Nanobody changes against a flavin reductase-like domain protein

The target is a flavin reductase-like domain protein from Hyphomicrobiales, possibly one domain of a longer chain. The site is a patch of beta strands and the loops beside them.

Target sequence: MLICLQKTHEENQLFIRNAVFAVNTLAGSHQQLADAFSGRIGLTQDERFDLAAWDVLATGAPTLKGALAVFDCRVISVQDHSTHHVLFGEVVALRSNADEEALIYLNRRYHTLEL

Starting nanobody (VHH): DVQLVESGGGLVQAGGSLRVSCAASGRPSRILLMGWFRQAPGKEREFVAAIIRLLDSTYYADSVKGRFTISRDSAKNTVYLQMNSLKPEDTAVYYCAANHEVILPNIRSLGQYNYWGQGTQVTVSS

Co-folded model of the target and the binder:
Amino acid sequence: MLICLQKTHEENQLFIRNAVFAVNTLAGSHQQLADAFSGRIGLTQDERFDLAAWDVLATGAPTLKGALAVFDCRVISVQDHSTHHVLFGEVVALRSNADEEALIYLNRRYHTLEL
Amino acid sequence: DVQLVESGGGLVQAGGSLRVSCAASGRPSRILLMGWFRQAPGKEREFVAAIIRLLDSTYYADSVKGRFTISRDSAKNTVYLQMNSLKPEDTAVYYCAANHEVILPNIRSLGQYNYWGQGTQVTVSS
Repeated sequence: MLICLQKTHEENQLFIRNAVFAVNTLAGSHQQLADAFSGRIGLTQDERFDLAAWDVLATGAPTLKGALAVFDCRVISVQDHSTHHVLFGEVVALRSNADEEALIYLNRRYHTLEL
Repeated sequence: DVQLVESGGGLVQAGGSLRVSCAASGRPSRILLMGWFRQAPGKEREFVAAIIRLLDSTYYADSVKGRFTISRDSAKNTVYLQMNSLKPEDTAVYYCAANHEVILPNIRSLGQYNYWGQGTQVTVSS
């Protein structure tokens, strides 16, 4: 698993410092949550996390209850590429949930994909 | 809730082959981890093999590596254990087990599995 983090976003340093991250795939019901974490509705980080229920699996990284899938990762390498850090993660825990729709963001709009 | 039903057990001669199956019902789309354990008379239940849906990764006990193959049919929500080159020491009740989550270092632990089948007897004669 890998993620790309902009170097100029201060909050992204937490992923490098903590050396863990979780990837949460979103269900069709998660549109408001996606808007909050994208910064569109002007919330603080604490306010964003208050919009959902979270737990942990293995690393201590926040994992979304009700996500379609969760990939809980320990960082095994960090690479610099121009404007971004690339974090390579070893998957150490997983979770799946039943849901009927995946959330898609395309052409600045939300769509759902029936599963 | 999830229910697991094993089938395909029986009597086979040493060196023979047998395939056991586990069908999942109830809410099978929640199942991420499926595995096999076995228990011989007078012994503890032990890990045999596991498969993870999202990673398509397989795990084996050292005692069965190269002889047993775990596989999955997503269309039928079924997992299989193909057992080749069977030995008398493979004689046991074989149990199917499952969970909707997994902590990978714990994959061989009984506690990692929330759902269990009734078991199917495999007997290998010498």

All structures and outcomes here are computed rather than measured, so every effect on binding is a prediction. Numbering is sequential along each chain, not an antibody scheme, and residues belong to the nanobody unless marked as the target's.

At the start, CDR3 lies along a target strand, with His100, Val102 and Leu104 making backbone-to-backbone hydrogen bonds to target Ser96, Leu94 and Val92, respectively. Leu32 in CDR1 and Leu55 in CDR2 also rest against target Leu94, while Arg53 in CDR2 hydrogen-bonds to target Ser96.

1. Relative to the starting design, Arg30 to Ala in CDR1 is predicted to favor complex formation. The arginine lies against target Ala98. Alanine keeps that contact, adds one with target Asn97 and hydrogen-bonds through its backbone to target Ser96. A short side chain may let the main chain settle closer in this version of the loop. The variant becomes the working design.

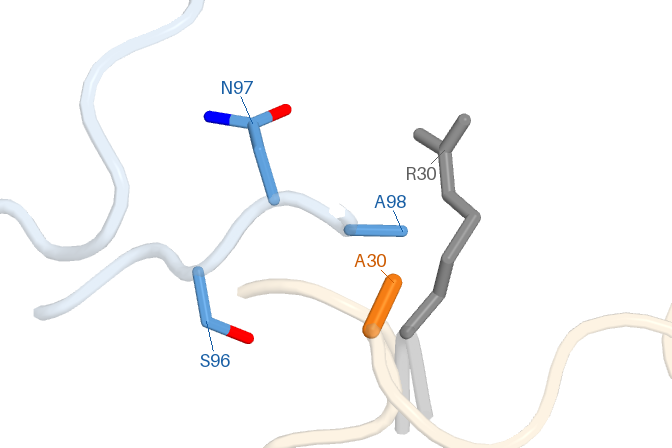
Arg30 to Ala, with the old side chain gray, the new one orange, and target Ser96, Asn97 and Ala98 blue. In every panel, a dashed line is a polar contact in that particular model; some don't hold up in repeat predictions, and the text doesn't count them.

2. Here Val102 to Pro in CDR3 sharply lowers predicted binding. Valine both contacts target Leu94 and pairs with its backbone, whereas the proline variant cannot be placed reliably on the target. Proline lacks an amide hydrogen and restricts the backbone, so it probably disrupts the strand pairing. Val102 stays.

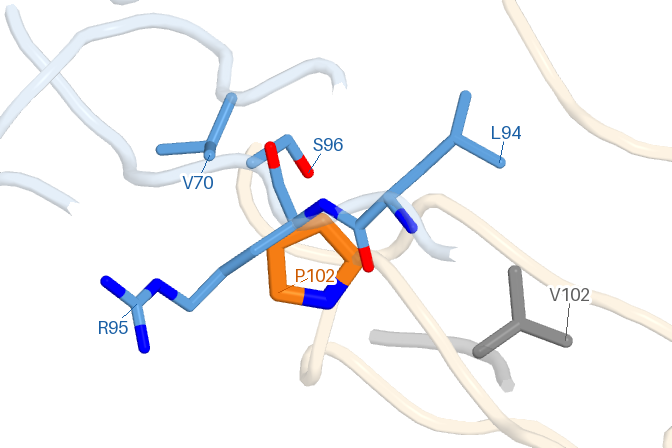
Val102 to Pro, laid onto the earlier design's pose, with target Val70, Leu94, Arg95 and Ser96.

3. Computed affinity following Arg53 to Gln in CDR2 and Val102 to Thr in CDR3 turns out lower. The shorter glutamine loses the hydrogen bond to target Ser96. Threonine keeps valine's contacts but puts a hydroxyl beside the nonpolar target Leu94. Elsewhere, Leu54 reaches target Leu94, Leu104 reaches target Val91, and Ile103 leaves target Leu57. Either change could be responsible, and neither is kept.

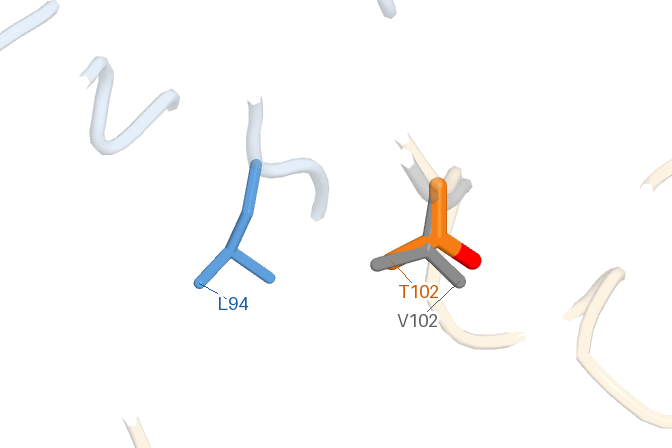
Val102 to Thr beside target Leu94.

4. Relative to the working design, Ile31 to Leu in CDR1 seems to leave modeled complex formation unaffected. Either residue only grazes target Ser96, so exchanging these similar side chains presumably alters little at the interface. The working design keeps Ile31.

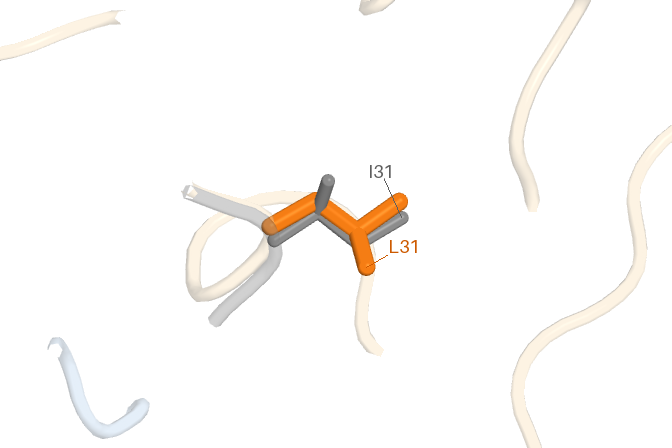
Ile31 to Leu, with no target residue close enough to draw.

5. Here Leu54 to Ile in CDR2 with Leu104 to Phe in CDR3 greatly lowers expected binding. Beforehand, Leu54 sits against target Phe71, and Leu104 lies across target Val92 and Leu94. The variant has no dependable bound model. A rigid ring may fit poorly at 104, or isoleucine's branching near the backbone may be awkward at 54, but the effects cannot be separated. Both leucines stay.

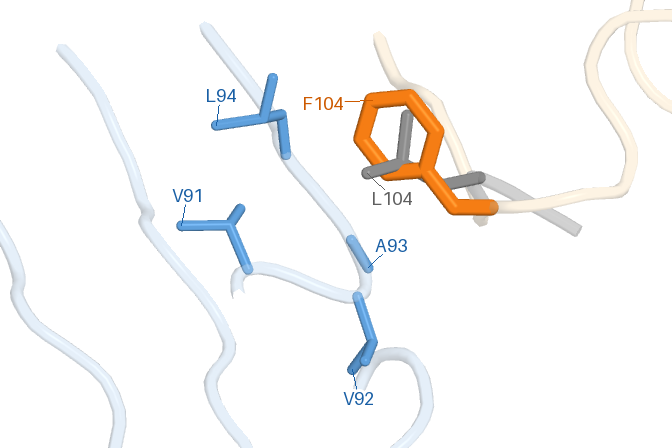
Leu104 to Phe with target Val91, Val92, Ala93 and Leu94.

6. Predicted affinity following Pro28 to Asn in CDR1 and Pro105 to Ser in CDR3 turns out higher. Position 28 has no stable target contact before or after, and position 105 gives up a faint one with target Val92. Elsewhere, Glu101 gains a salt bridge with target Arg95, while Ile103 loses contact with target Leu57. Removing the prolines may let the loops relax and bring the opposite charges together, though neither change can be credited alone. Both enter the working design.

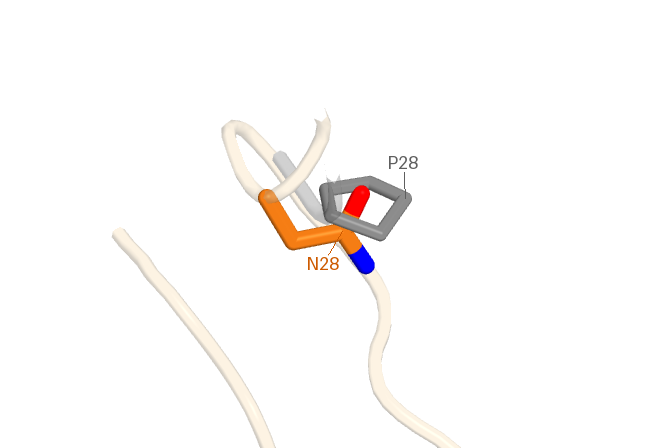
Pro28 to Asn, with no target residue near enough to show.

7. Against the working design, Leu32 to Gln in CDR1 with Val102 to Thr in CDR3 is predicted to disfavor complex formation. Gln32 still touches target Leu94 but trades contact with target Arg95 for a hydrogen bond to target Ser96. Thr102 keeps its backbone bond to target Leu94 but loses the packing there. New contacts from Ala30 to target Ser96 and Leu54 to target Leu94 do not compensate. Added polarity around that leucine is a plausible cost, and both changes are dropped.

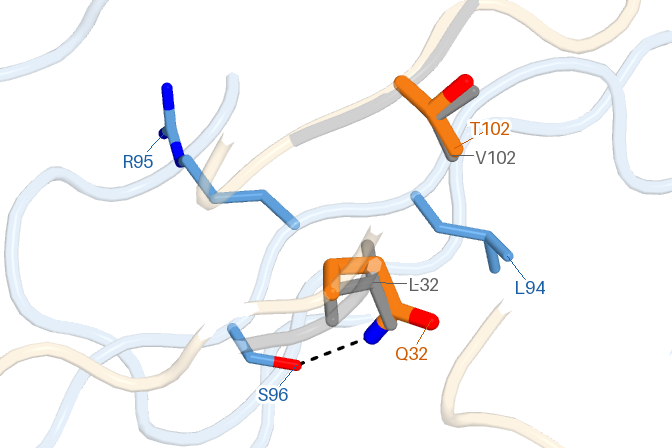
Leu32 to Gln and Val102 to Thr with target Leu94, Arg95 and Ser96.

8. Here Leu32 to Ile in CDR1 with Leu54 to Phe in CDR2 lowers modeled binding. Ile32 retains target Leu94 and Arg95 and adds target Ser96, and Phe54 meets target Phe71 as leucine does. However, the Arg53 hydrogen bond to target Ser96 and the Glu101 salt bridge disappear. The new shapes may shift the loops enough to break these polar contacts. Neither change is kept.

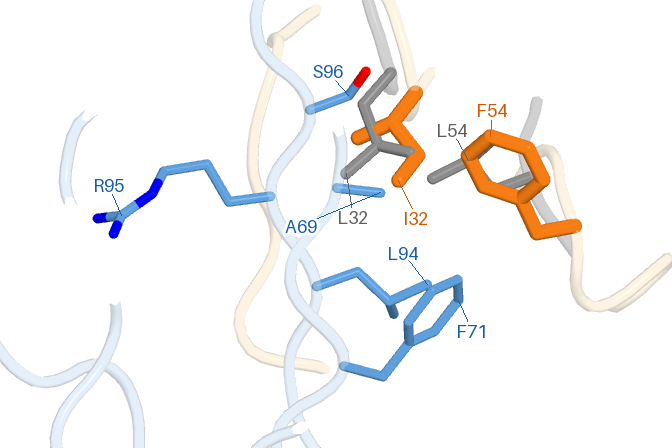
Leu32 to Ile and Leu54 to Phe with target Ala69, Phe71, Leu94, Arg95 and Ser96.

9. Expected affinity following Ala30 to Arg in CDR1 turns out about the same. In the current working design, Ala30 only brushes target Ser96, and arginine brushes target Ser96 and Leu115. Alanine's earlier advantage therefore seems to depend on its surroundings, which have since lost two prolines. Ala30 stays.

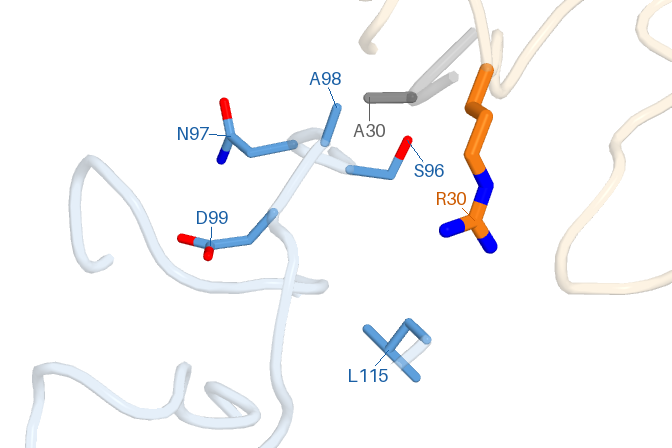
Ala30 to Arg with target Ser96 through Asp99 and Leu115.

10. Relative to the working design, Leu32 to Phe in CDR1 with Leu104 to Asn in CDR3 seems to strongly disfavor the modeled complex. Both leucines contact target Leu94, and without them no trustworthy pose emerges. Asparagine is probably too polar for the surface of target Val92 and Leu94, and phenylalanine may crowd position 32, but either could dominate. Both changes are discarded.

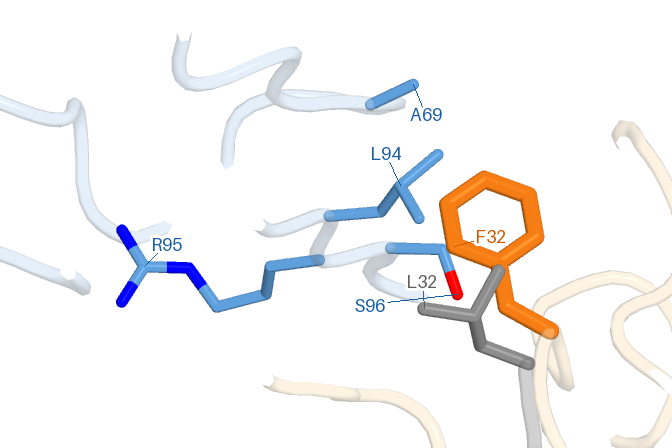
Leu32 to Phe with target Ala69, Leu94, Arg95 and Ser96.

11. Here Leu32 to Met in CDR1 with Glu101 to Tyr in CDR3 lowers predicted binding. Methionine preserves leucine's contacts and adds target Ser96, while Ile52 gains contact with target Leu94. Tyrosine still lies against target Arg95 but, being uncharged, cannot form the salt bridge. That loss is a likely explanation, although methionine may contribute. The working design is unchanged.

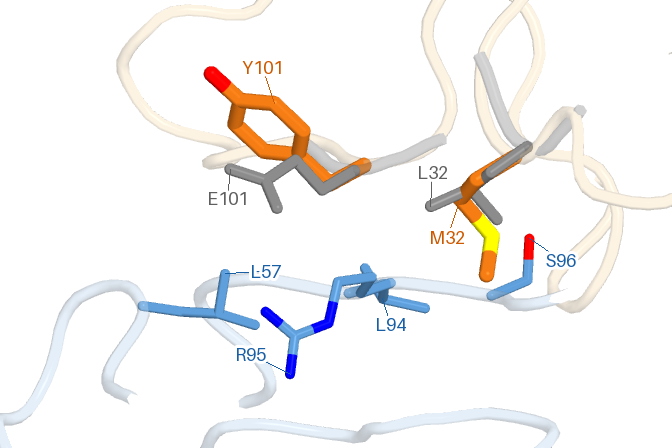
Leu32 to Met and Glu101 to Tyr with target Leu57, Leu94, Arg95 and Ser96.

12. Computed affinity following Ala30 to Arg and Ile31 to Phe, both in CDR1, turns out higher. The old residues only skim target Ser96. Now Arg30 rests on target Ala98, Phe31 has no lasting target contact, and Asn28 gains a backbone hydrogen bond to target Asp99. Since arginine alone is neutral in variant 9, the gain points to Phe31, by itself or together with Arg30, perhaps through reshaping the loop. Both changes are carried forward.

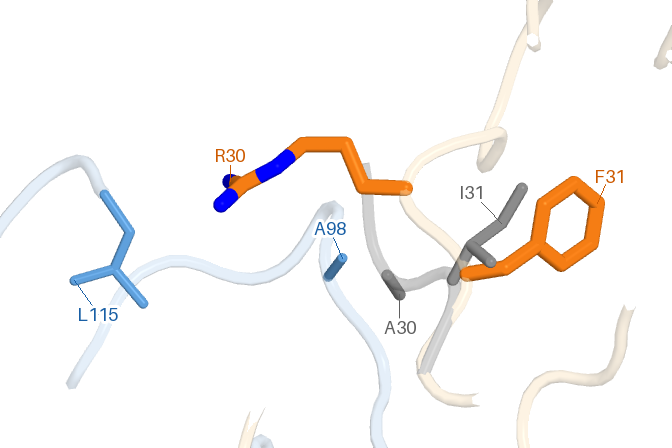
Ala30 to Arg and Ile31 to Phe, with the old binder laid onto the new pose beside target Ala98 and Leu115.

13. Compared with the working design, Leu55 to Arg in CDR2 with Leu104 to Met in CDR3 is predicted to heavily disfavor complex formation. Arg55 still meets target Leu94 but brings a charge to a hydrophobic patch. Met104 keeps the backbone bond and packing with target Val92 yet loses target Leu94, and Ile103 comes away from target Ala58. Either change could spoil the nonpolar cover over target Leu94, and neither is kept.

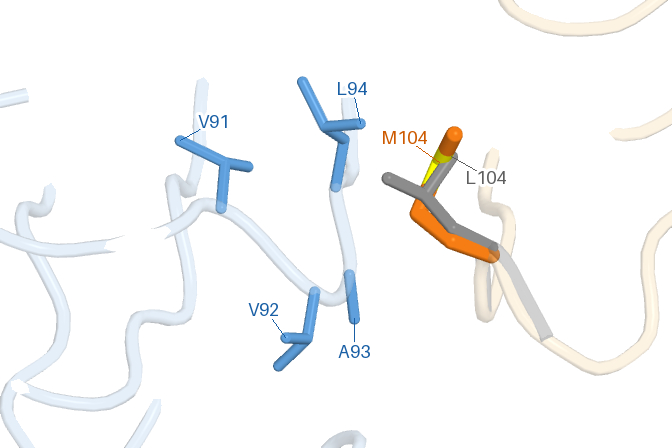
Leu104 to Met with target Val91, Val92, Ala93 and Leu94.

14. Here Leu32 to Ile in CDR1 keeps expected binding steady. Leucine now touches target Leu94, Arg95 and Ser96, and isoleucine gives up only the arginine. This tolerance suggests that Phe54 is the costlier change in variant 8, though the background differs. Leu32 stays.

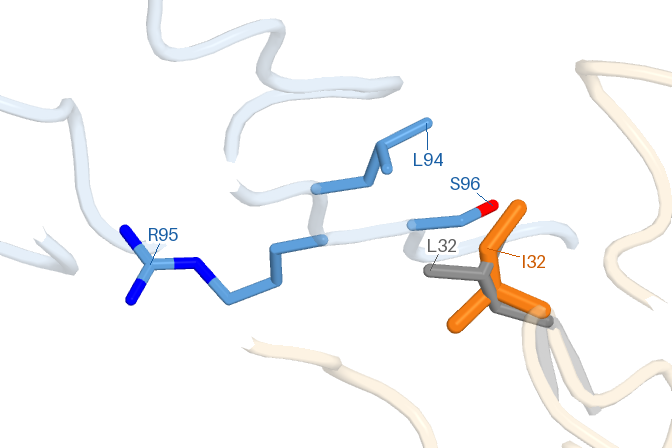
Leu32 to Ile with target Leu94, Arg95 and Ser96.

15. Modeled affinity following Arg30 to His in CDR1 and Ile103 to Phe in CDR3 turns out lower. Histidine replaces arginine's packing against target Ala98 with glancing contacts to target Ala98 and Asp99. Where Ile103 meets target Ala58, phenylalanine also reaches target Leu57 and Ala93, but the Glu101 salt bridge is lost. The larger ring may displace CDR3, or the looser CDR1 contact may be the cost. Neither change is kept.

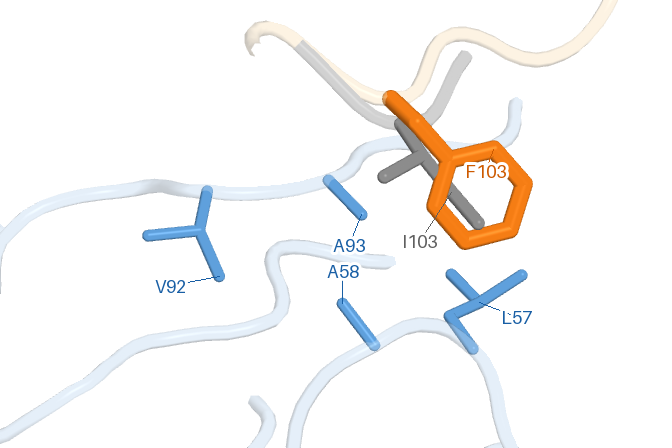
Ile103 to Phe with target Leu57, Ala58, Val92 and Ala93.

The best design overall is variant 12, which is predicted to bind far better than the start and has a confidently modeled interface. It carries Pro28 to Asn, Ile31 to Phe and Pro105 to Ser, with position 30 back at its original arginine.

Final sequence: DVQLVESGGGLVQAGGSLRVSCAASGRNSRFLLMGWFRQAPGKEREFVAAIIRLLDSTYYADSVKGRFTISRDSAKNTVYLQMNSLKPEDTAVYYCAANHEVILSNIRSLGQYNYWGQGTQVTVSS

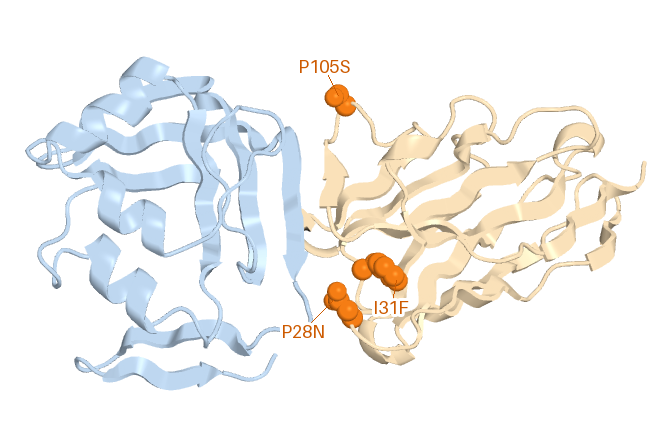
The whole final complex, with the target pale blue, the binder pale orange and side chains that differ from the start as orange spheres.

For this target, the predictions favor a CDR3 that pairs its backbone with the target strand through positions 100, 102 and 104. They also favor aliphatic side chains around target Leu94: leucine or isoleucine at 32, leucine at 55 and 104, and valine at 102. Leu54 against target Phe71 and Ile103 against target Ala58 extend the nonpolar contact. Polar support comes from Arg53 at target Ser96, a negative charge at 101 facing target Arg95, and Asn28 at target Asp99.

The retained gains come from positions with little direct contact at the start, probably through loop shape, so the models favor replacing the prolines at 28 and 105 together and pairing Phe31 with Arg30. They argue most clearly against proline at 102. With less certainty, because those changes come in pairs, they also disfavor polar or charged residues around target Leu94, replacing Leu104, and bulkier side chains that come at the expense of the salt bridge.